# Side-chain requirements of a minibinder against a P2X purinoceptor 7-like protein

The target is the P2X purinoceptor 7-like protein of *Hydractinia symbiolongicarpus*.

Target sequence: MSSSSSDVSDVEFNEDEEFGLSPFMFEPERSQSEVAAALEALGNNVGAKNCNVEAGNRVGNVEWCQCKKCKIMVTETESLCCRDNNDIPDGHFQGHTCVTNSDEFKMVCLPEPVLRTALGAIHNMRGIRHKLCNRSYRFAAYKQYIWWVYGRLGIGYRKPIPSCVVWVIRNEYPQPDGVYVPYTESGMDLDT

Starting binder sequence: GDDDEEDEELIDAIFKFITKMAVEYYKDSKGMSDADRKKAFKEFQKKAVEAAEKFIEELKAARQ

All structures and binding changes described here are computed predictions, not measurements.

## The surface around target Thr117

If Ala52 in the binder's second helix is swapped to Leu, predicted binding is far poorer. Alanine has no steady target contact, while leucine only grazes target Thr117. The binder moves, losing contacts with target Phe139 and Val114, which suggests that the added bulk is hard to accommodate. The starting design remains the incumbent, the best so far and the basis for the next variant.

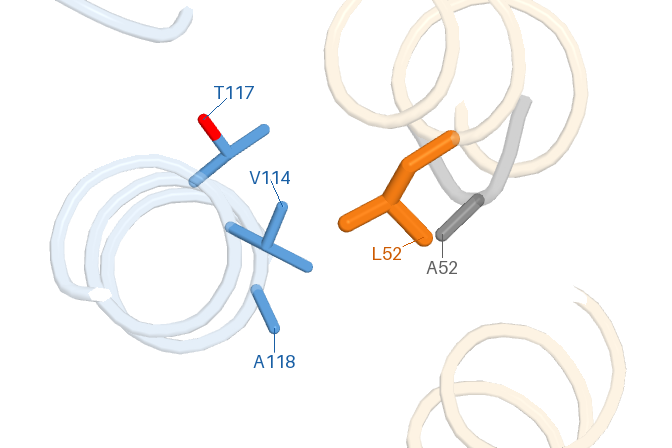
Ala52 to Leu near target Val114, Thr117 and Ala118, with the old binder laid onto the new pose, the old side chain gray, the new one orange and target residues blue. Here and below, any dashes link polar atoms that lie close in one sampled model; some don't hold up in repeat predictions, and the text doesn't count them.

The variant Gln45 to Lys, also in the second helix, shows a loss of predicted affinity. Glutamine rests against target Thr117 and hydrogen-bonds to it, whereas lysine merely brushes that residue and target Pro113. The swap apparently gives up a useful contact without supplying a substitute.

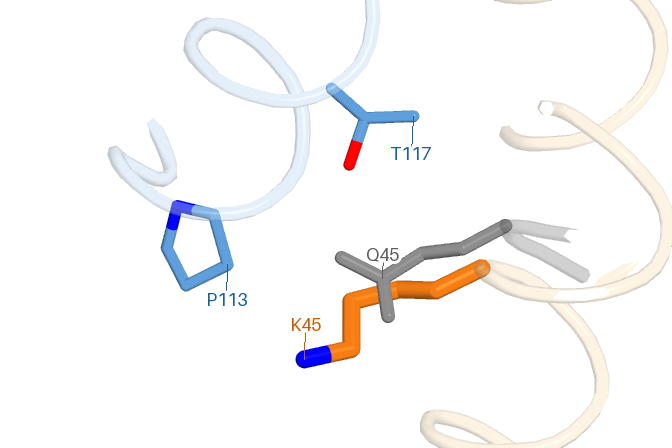
Gln45 to Lys beside target Pro113 and Thr117.

In the model, swapping Ile18 to Leu in the first helix seems to weaken binding greatly. Leucine keeps isoleucine's contact with target Ala118 and adds Thr117, but binder Val23 and Phe44 lose target Val108 and Val114, respectively. Moving the side chain's branch point may disturb the seating of both helices.

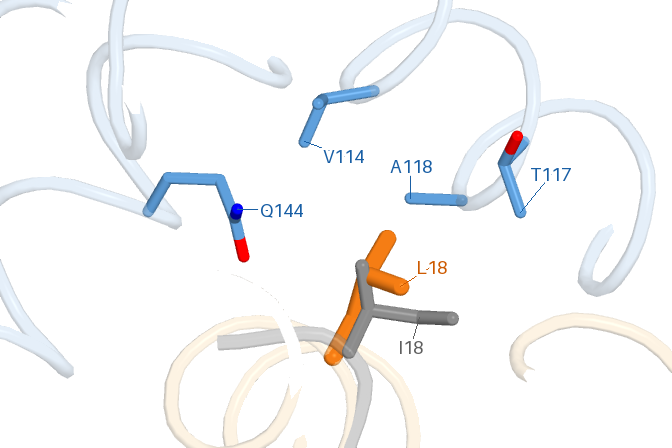
Ile18 to Leu among target Val114, Thr117, Ala118 and Gln144.

## Along the binder's first helix

Taken alone, the Lys16 to Glu variant is predicted to bind less tightly than the incumbent. Both side chains lie against target Trp147, but binder Phe15 loses its contact with that ring. A positive charge may suit the electron-rich indole better, and a new hydrogen bond from binder Glu53 to target Asn124 does not compensate.

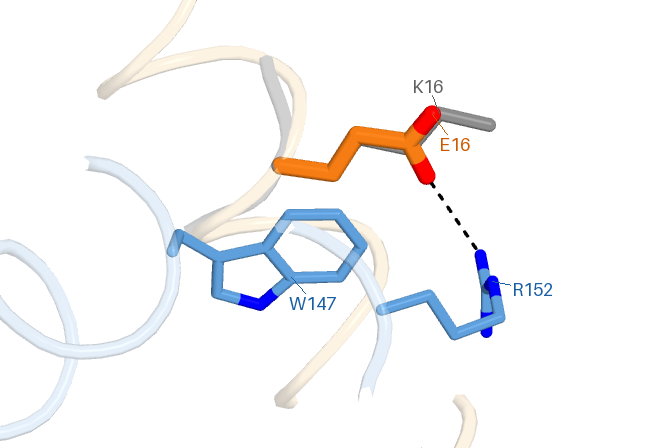
Lys16 to Glu with target Trp147 and Arg152.

Swapping Tyr26 to Val greatly loosens the binder's modelled grip. Valine meets the same target residues, Asp103, Glu104 and Met107, but contacts rearrange along the helix, and binder Thr19 loses both target Trp147 and its backbone hydrogen bond to target Gln144. The shorter side chain may draw this end of the helix inward at the expense of the middle.

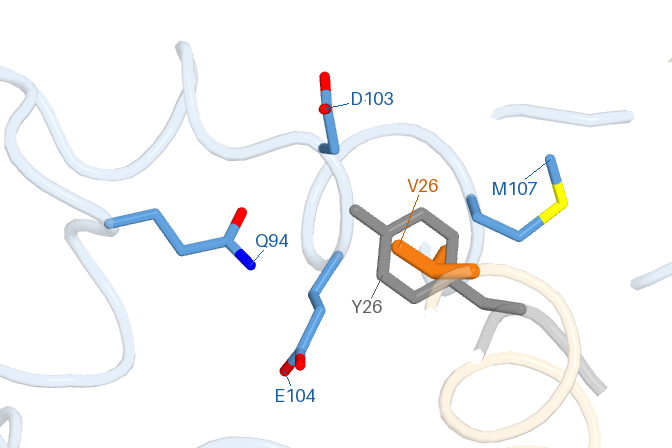
Tyr26 to Val with target Gln94, Asp103, Glu104 and Met107.

If Thr19 is swapped to Gln, binding is expected to be much poorer. Threonine hydrogen-bonds to target Gln144 through both backbone and side chain, next to target Trp147 and Trp148. Glutamine bonds to the backbone of Gln144 instead and reaches target Val108, which binder Ala22 and Val23 lose as the binder repositions. The longer residue probably crowds the site.

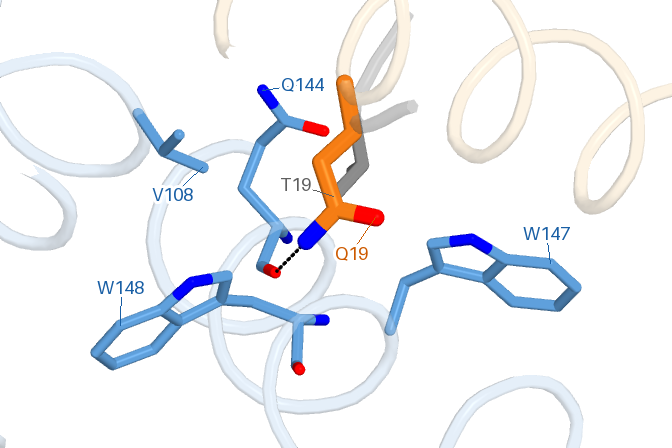
Thr19 to Gln among target Val108, Gln144, Trp147 and Trp148.

The variant Asp7 to Glu, near the start of the helix, gains predicted affinity and becomes the incumbent. The salt bridge to target Arg126 persists, and the side chain now also touches target Met125 and Met188. The extra methylene plausibly lets it reach this surface more comfortably.

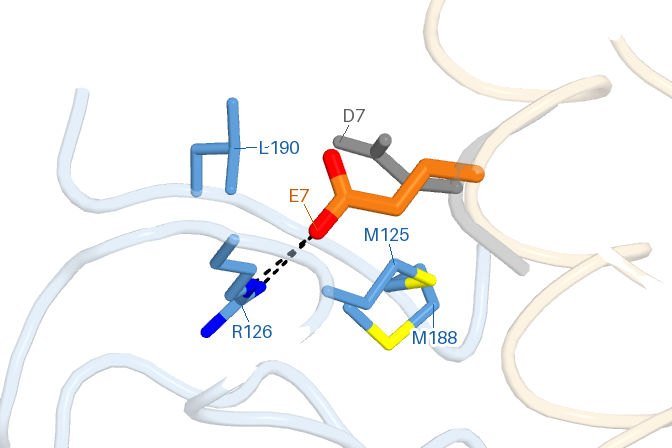
Asp7 to Glu with target Met125, Arg126, Met188 and Leu190.

## The patch around target Trp147

It seems from the prediction that the Thr19 to Glu variant binds far less strongly than the incumbent. Glutamate keeps the backbone hydrogen bond to target Gln144 but lacks threonine's side-chain bond, and it touches target Val108 while binder Val23 loses that contact. As with glutamine, length is a likely problem, here compounded by a charge beside the target's tryptophans.

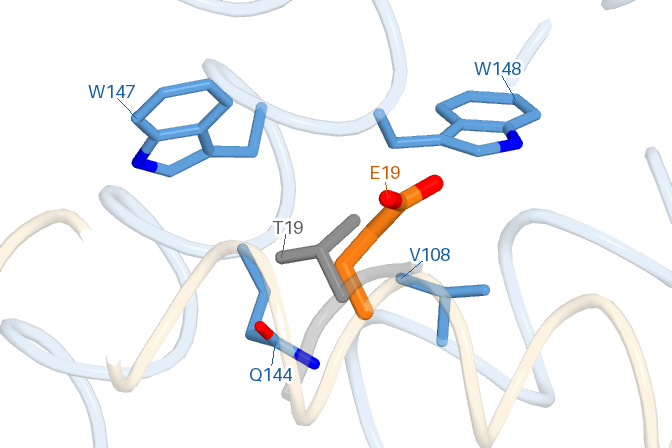
Thr19 to Glu among target Val108, Gln144, Trp147 and Trp148.

On its own, Phe15 to Asp is predicted to make binding far weaker. The phenyl ring occupies a pocket formed by target Ala118, Ile122, Phe139, Ala140, Lys143, Gln144 and Trp147. With aspartate the binder cannot be placed reliably, so its contacts are unknown, but a small charged group is presumably ill suited to such a largely nonpolar site.

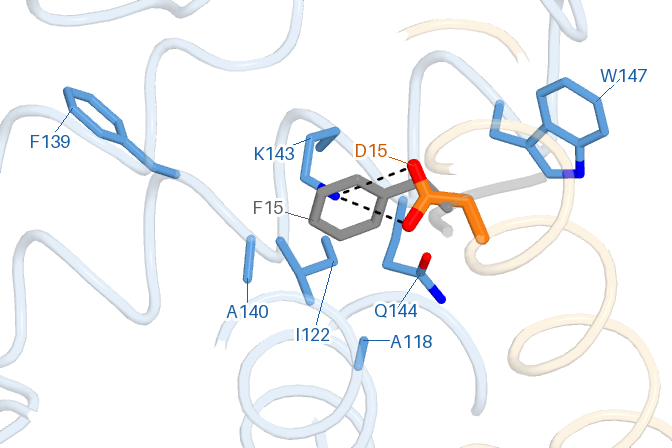
Phe15 to Asp with target residues including Ala118, Ile122, Phe139 and Trp147.

The binder is altered by swapping Asp12 to Trp, and its computed grip loosens sharply. Aspartate forms a salt bridge with target Lys143 and touches Trp147; tryptophan lies against both and Ile146 but cannot pair charges. The binder resettles, gaining a salt bridge from its Glu9 to target Arg152 while its Phe15, Thr19 and Val23 lose contacts. Lost charge and added bulk may both contribute.

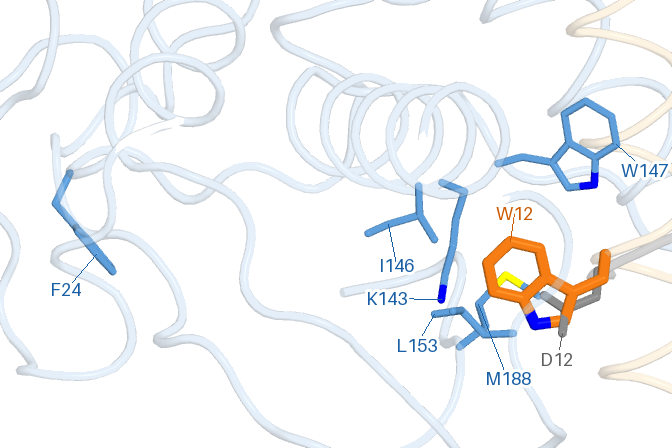
Asp12 to Trp with target residues including Lys143, Ile146 and Trp147.

If Phe15 is swapped to Val, predicted binding is far poorer. Valine retains target Lys143, Gln144 and Trp147 and adds Leu153, but no longer reaches Ala118, Ile122, Phe139 or Ala140. The binder moves, and its Thr19 loses its hydrogen bonds to target Gln144. Together with the aspartate variant, this implies that the pocket needs volume as well as hydrophobicity.

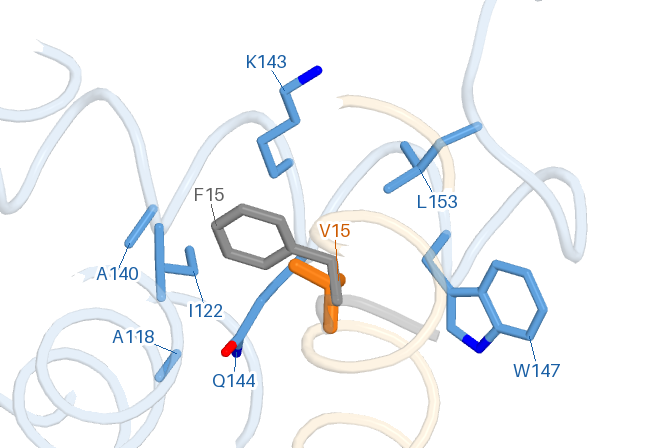
Phe15 to Val with target residues including Ile122, Lys143, Gln144, Trp147 and Leu153.

## The edge at target Met125 and Arg126

The variant Leu10 to Asp, in the first helix, gains predicted affinity and is carried forward alongside Glu7. Either side chain touches target Met125, and binder Val49 now meets target Ala121. The local contacts do not explain the gain, although a subtly closer fit of the second helix may contribute.

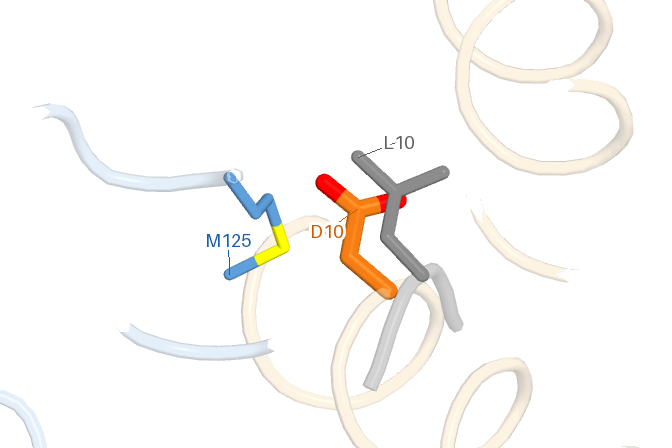
Leu10 to Asp beside target Met125.

The Glu7 to Arg variant appears in the model to bind far less strongly than the incumbent. The salt bridge with target Arg126 gives way to neighbouring positive charges. Repulsion probably explains why the binder changes position and its Val49 parts from target Ala121.

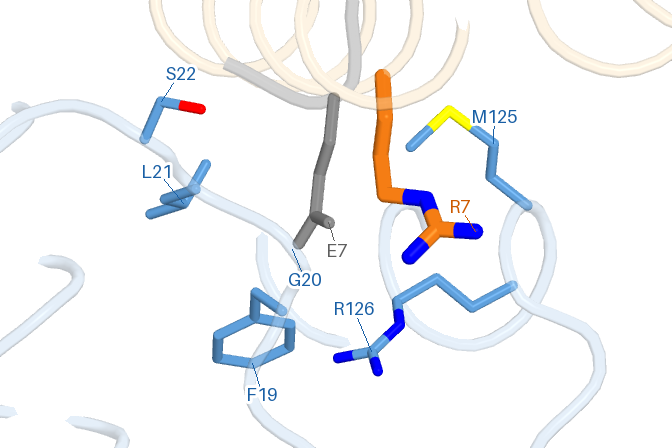
Glu7 to Arg with target Met125, Arg126 and the stretch from Phe19 to Ser22.

Taken alone, the Ile11 to Val variant may well match the incumbent in predicted affinity. The shorter side chain keeps target Ile122 and gives up Phe139, so the latter contact seems dispensable for this first-helix position. The incumbent retains isoleucine.

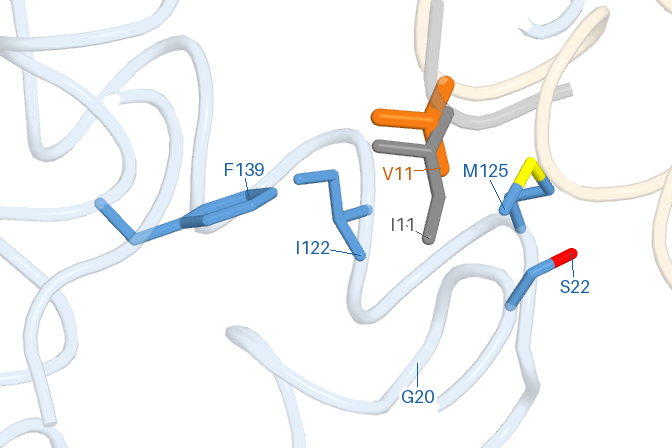
Ile11 to Val with target residues including Ile122, Met125 and Phe139.

Swapping Glu7 to Met leaves the modelled grip about as it was. Methionine lies against target Arg126 without a salt bridge, and binder Ile14 picks up target Met125. Packing by a long neutral chain can apparently replace charge pairing, so reach and freedom from repulsion best account for the variants at this position. Glutamate stays.

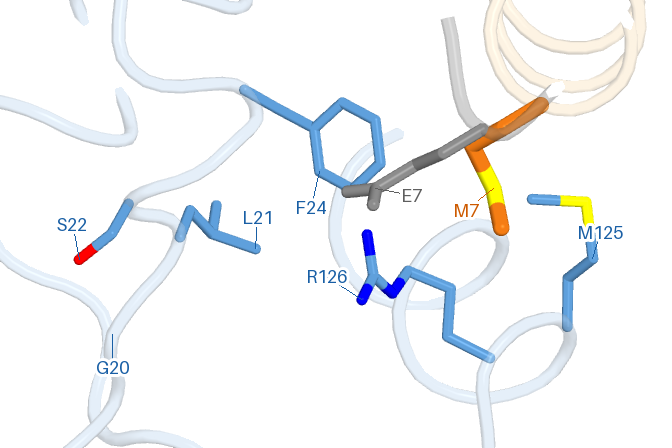
Glu7 to Met with target residues including Phe24, Met125 and Arg126.

## The target helix from Pro113 to Met125

If Phe41 in the second helix is swapped to Tyr, binding is expected to be far poorer. The ring still meets target Pro113 and Val114, and tyrosine adds a hydrogen bond to the Val114 backbone. However, binder Phe15 loses target Trp147 and binder Val49 loses target Ala121. Accommodating the hydroxyl may cost more than is repaid by its bond, or by another gained between binder Glu53 and target Asn124.

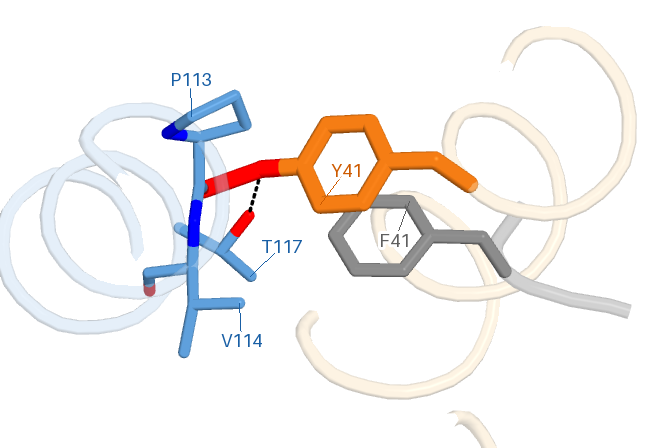
Phe41 to Tyr with target Pro113, Val114 and Thr117.

The variant Gln45 to Ile gives rough parity in predicted affinity and is not adopted. Isoleucine forfeits the hydrogen bond to target Thr117 but, unlike lysine, settles against target Pro113 and Val114. This nonpolar contact plausibly compensates, amid mixed gains and losses elsewhere.

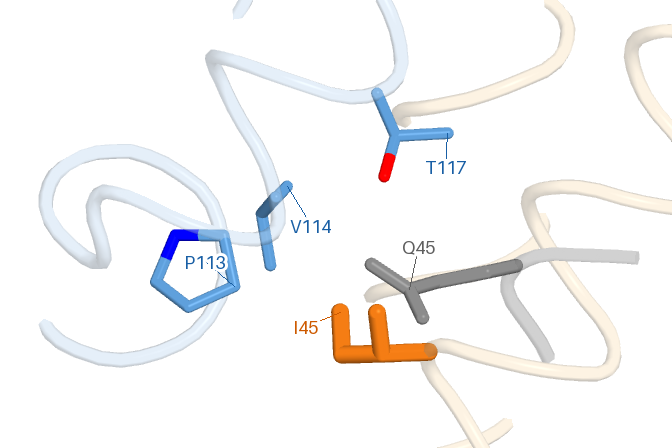
Gln45 to Ile with target Pro113, Val114 and Thr117.

With Ile14 swapped to Tyr in the first helix, the modelled binder seems about as strong as the incumbent, which is retained. Tyrosine keeps target Ala118, Ala121 and Ile122 and extends to Met125. Binder Thr19 loses its hydrogen bonds to target Gln144, but new contacts elsewhere with target Met107, Val108 and Thr117 may offset this.

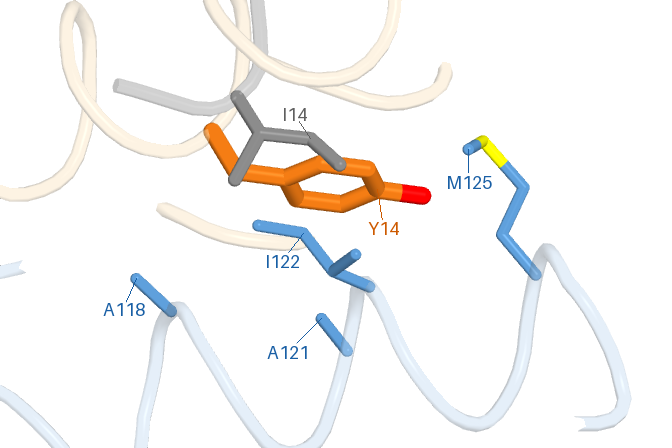
Ile14 to Tyr with target Ala118, Ala121, Ile122 and Met125.

## The interface as a whole

The best design carries Asp7 to Glu and Leu10 to Asp. Its interface is modelled with confidence, and it is predicted to bind far better than the starting design.

Final binder sequence: GDDDEEEEEDIDAIFKFITKMAVEYYKDSKGMSDADRKKAFKEFQKKAVEAAEKFIEELKAARQ

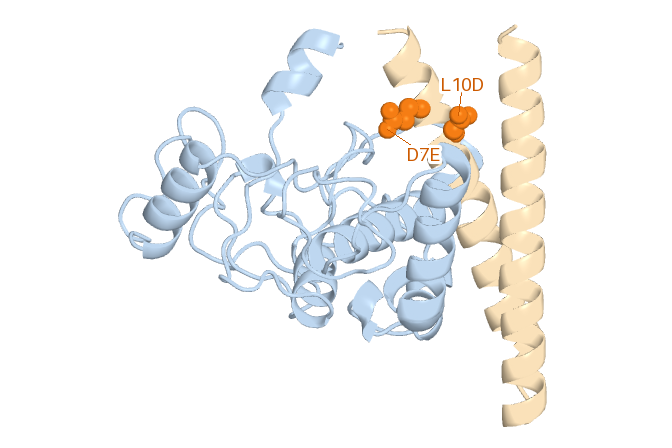
The final complex, with the target pale blue, the binder pale orange and the changed side chains, Glu7 and Asp10, as orange spheres.

The predictions favor a first helix that places a large hydrophobic ring, Phe15, between target Ile122, Phe139 and Trp147, and a compact polar residue, Thr19, against target Gln144. Around these, they prefer binder Asp12 opposite target Lys143, along with Lys16, the β-branched Ile18 and the large Tyr26, although each was compared with only one alternative. Binder position 7 does best with a long acidic or neutral side chain facing target Arg126, and position 10 with aspartate over leucine.

On the binder's second helix, the predictions favor Phe41 against target Pro113 and Val114, either a hydrogen bond or firm nonpolar contact from position 45, and a small residue at 52. There is some latitude in size at binder positions 11 and 14. The changes to avoid are positive charge at 7 or 45, smaller residues at 15 or 26, longer ones at 19, and a hydroxyl on the ring at 41, where an extra hydrogen bond comes with much weaker predicted binding.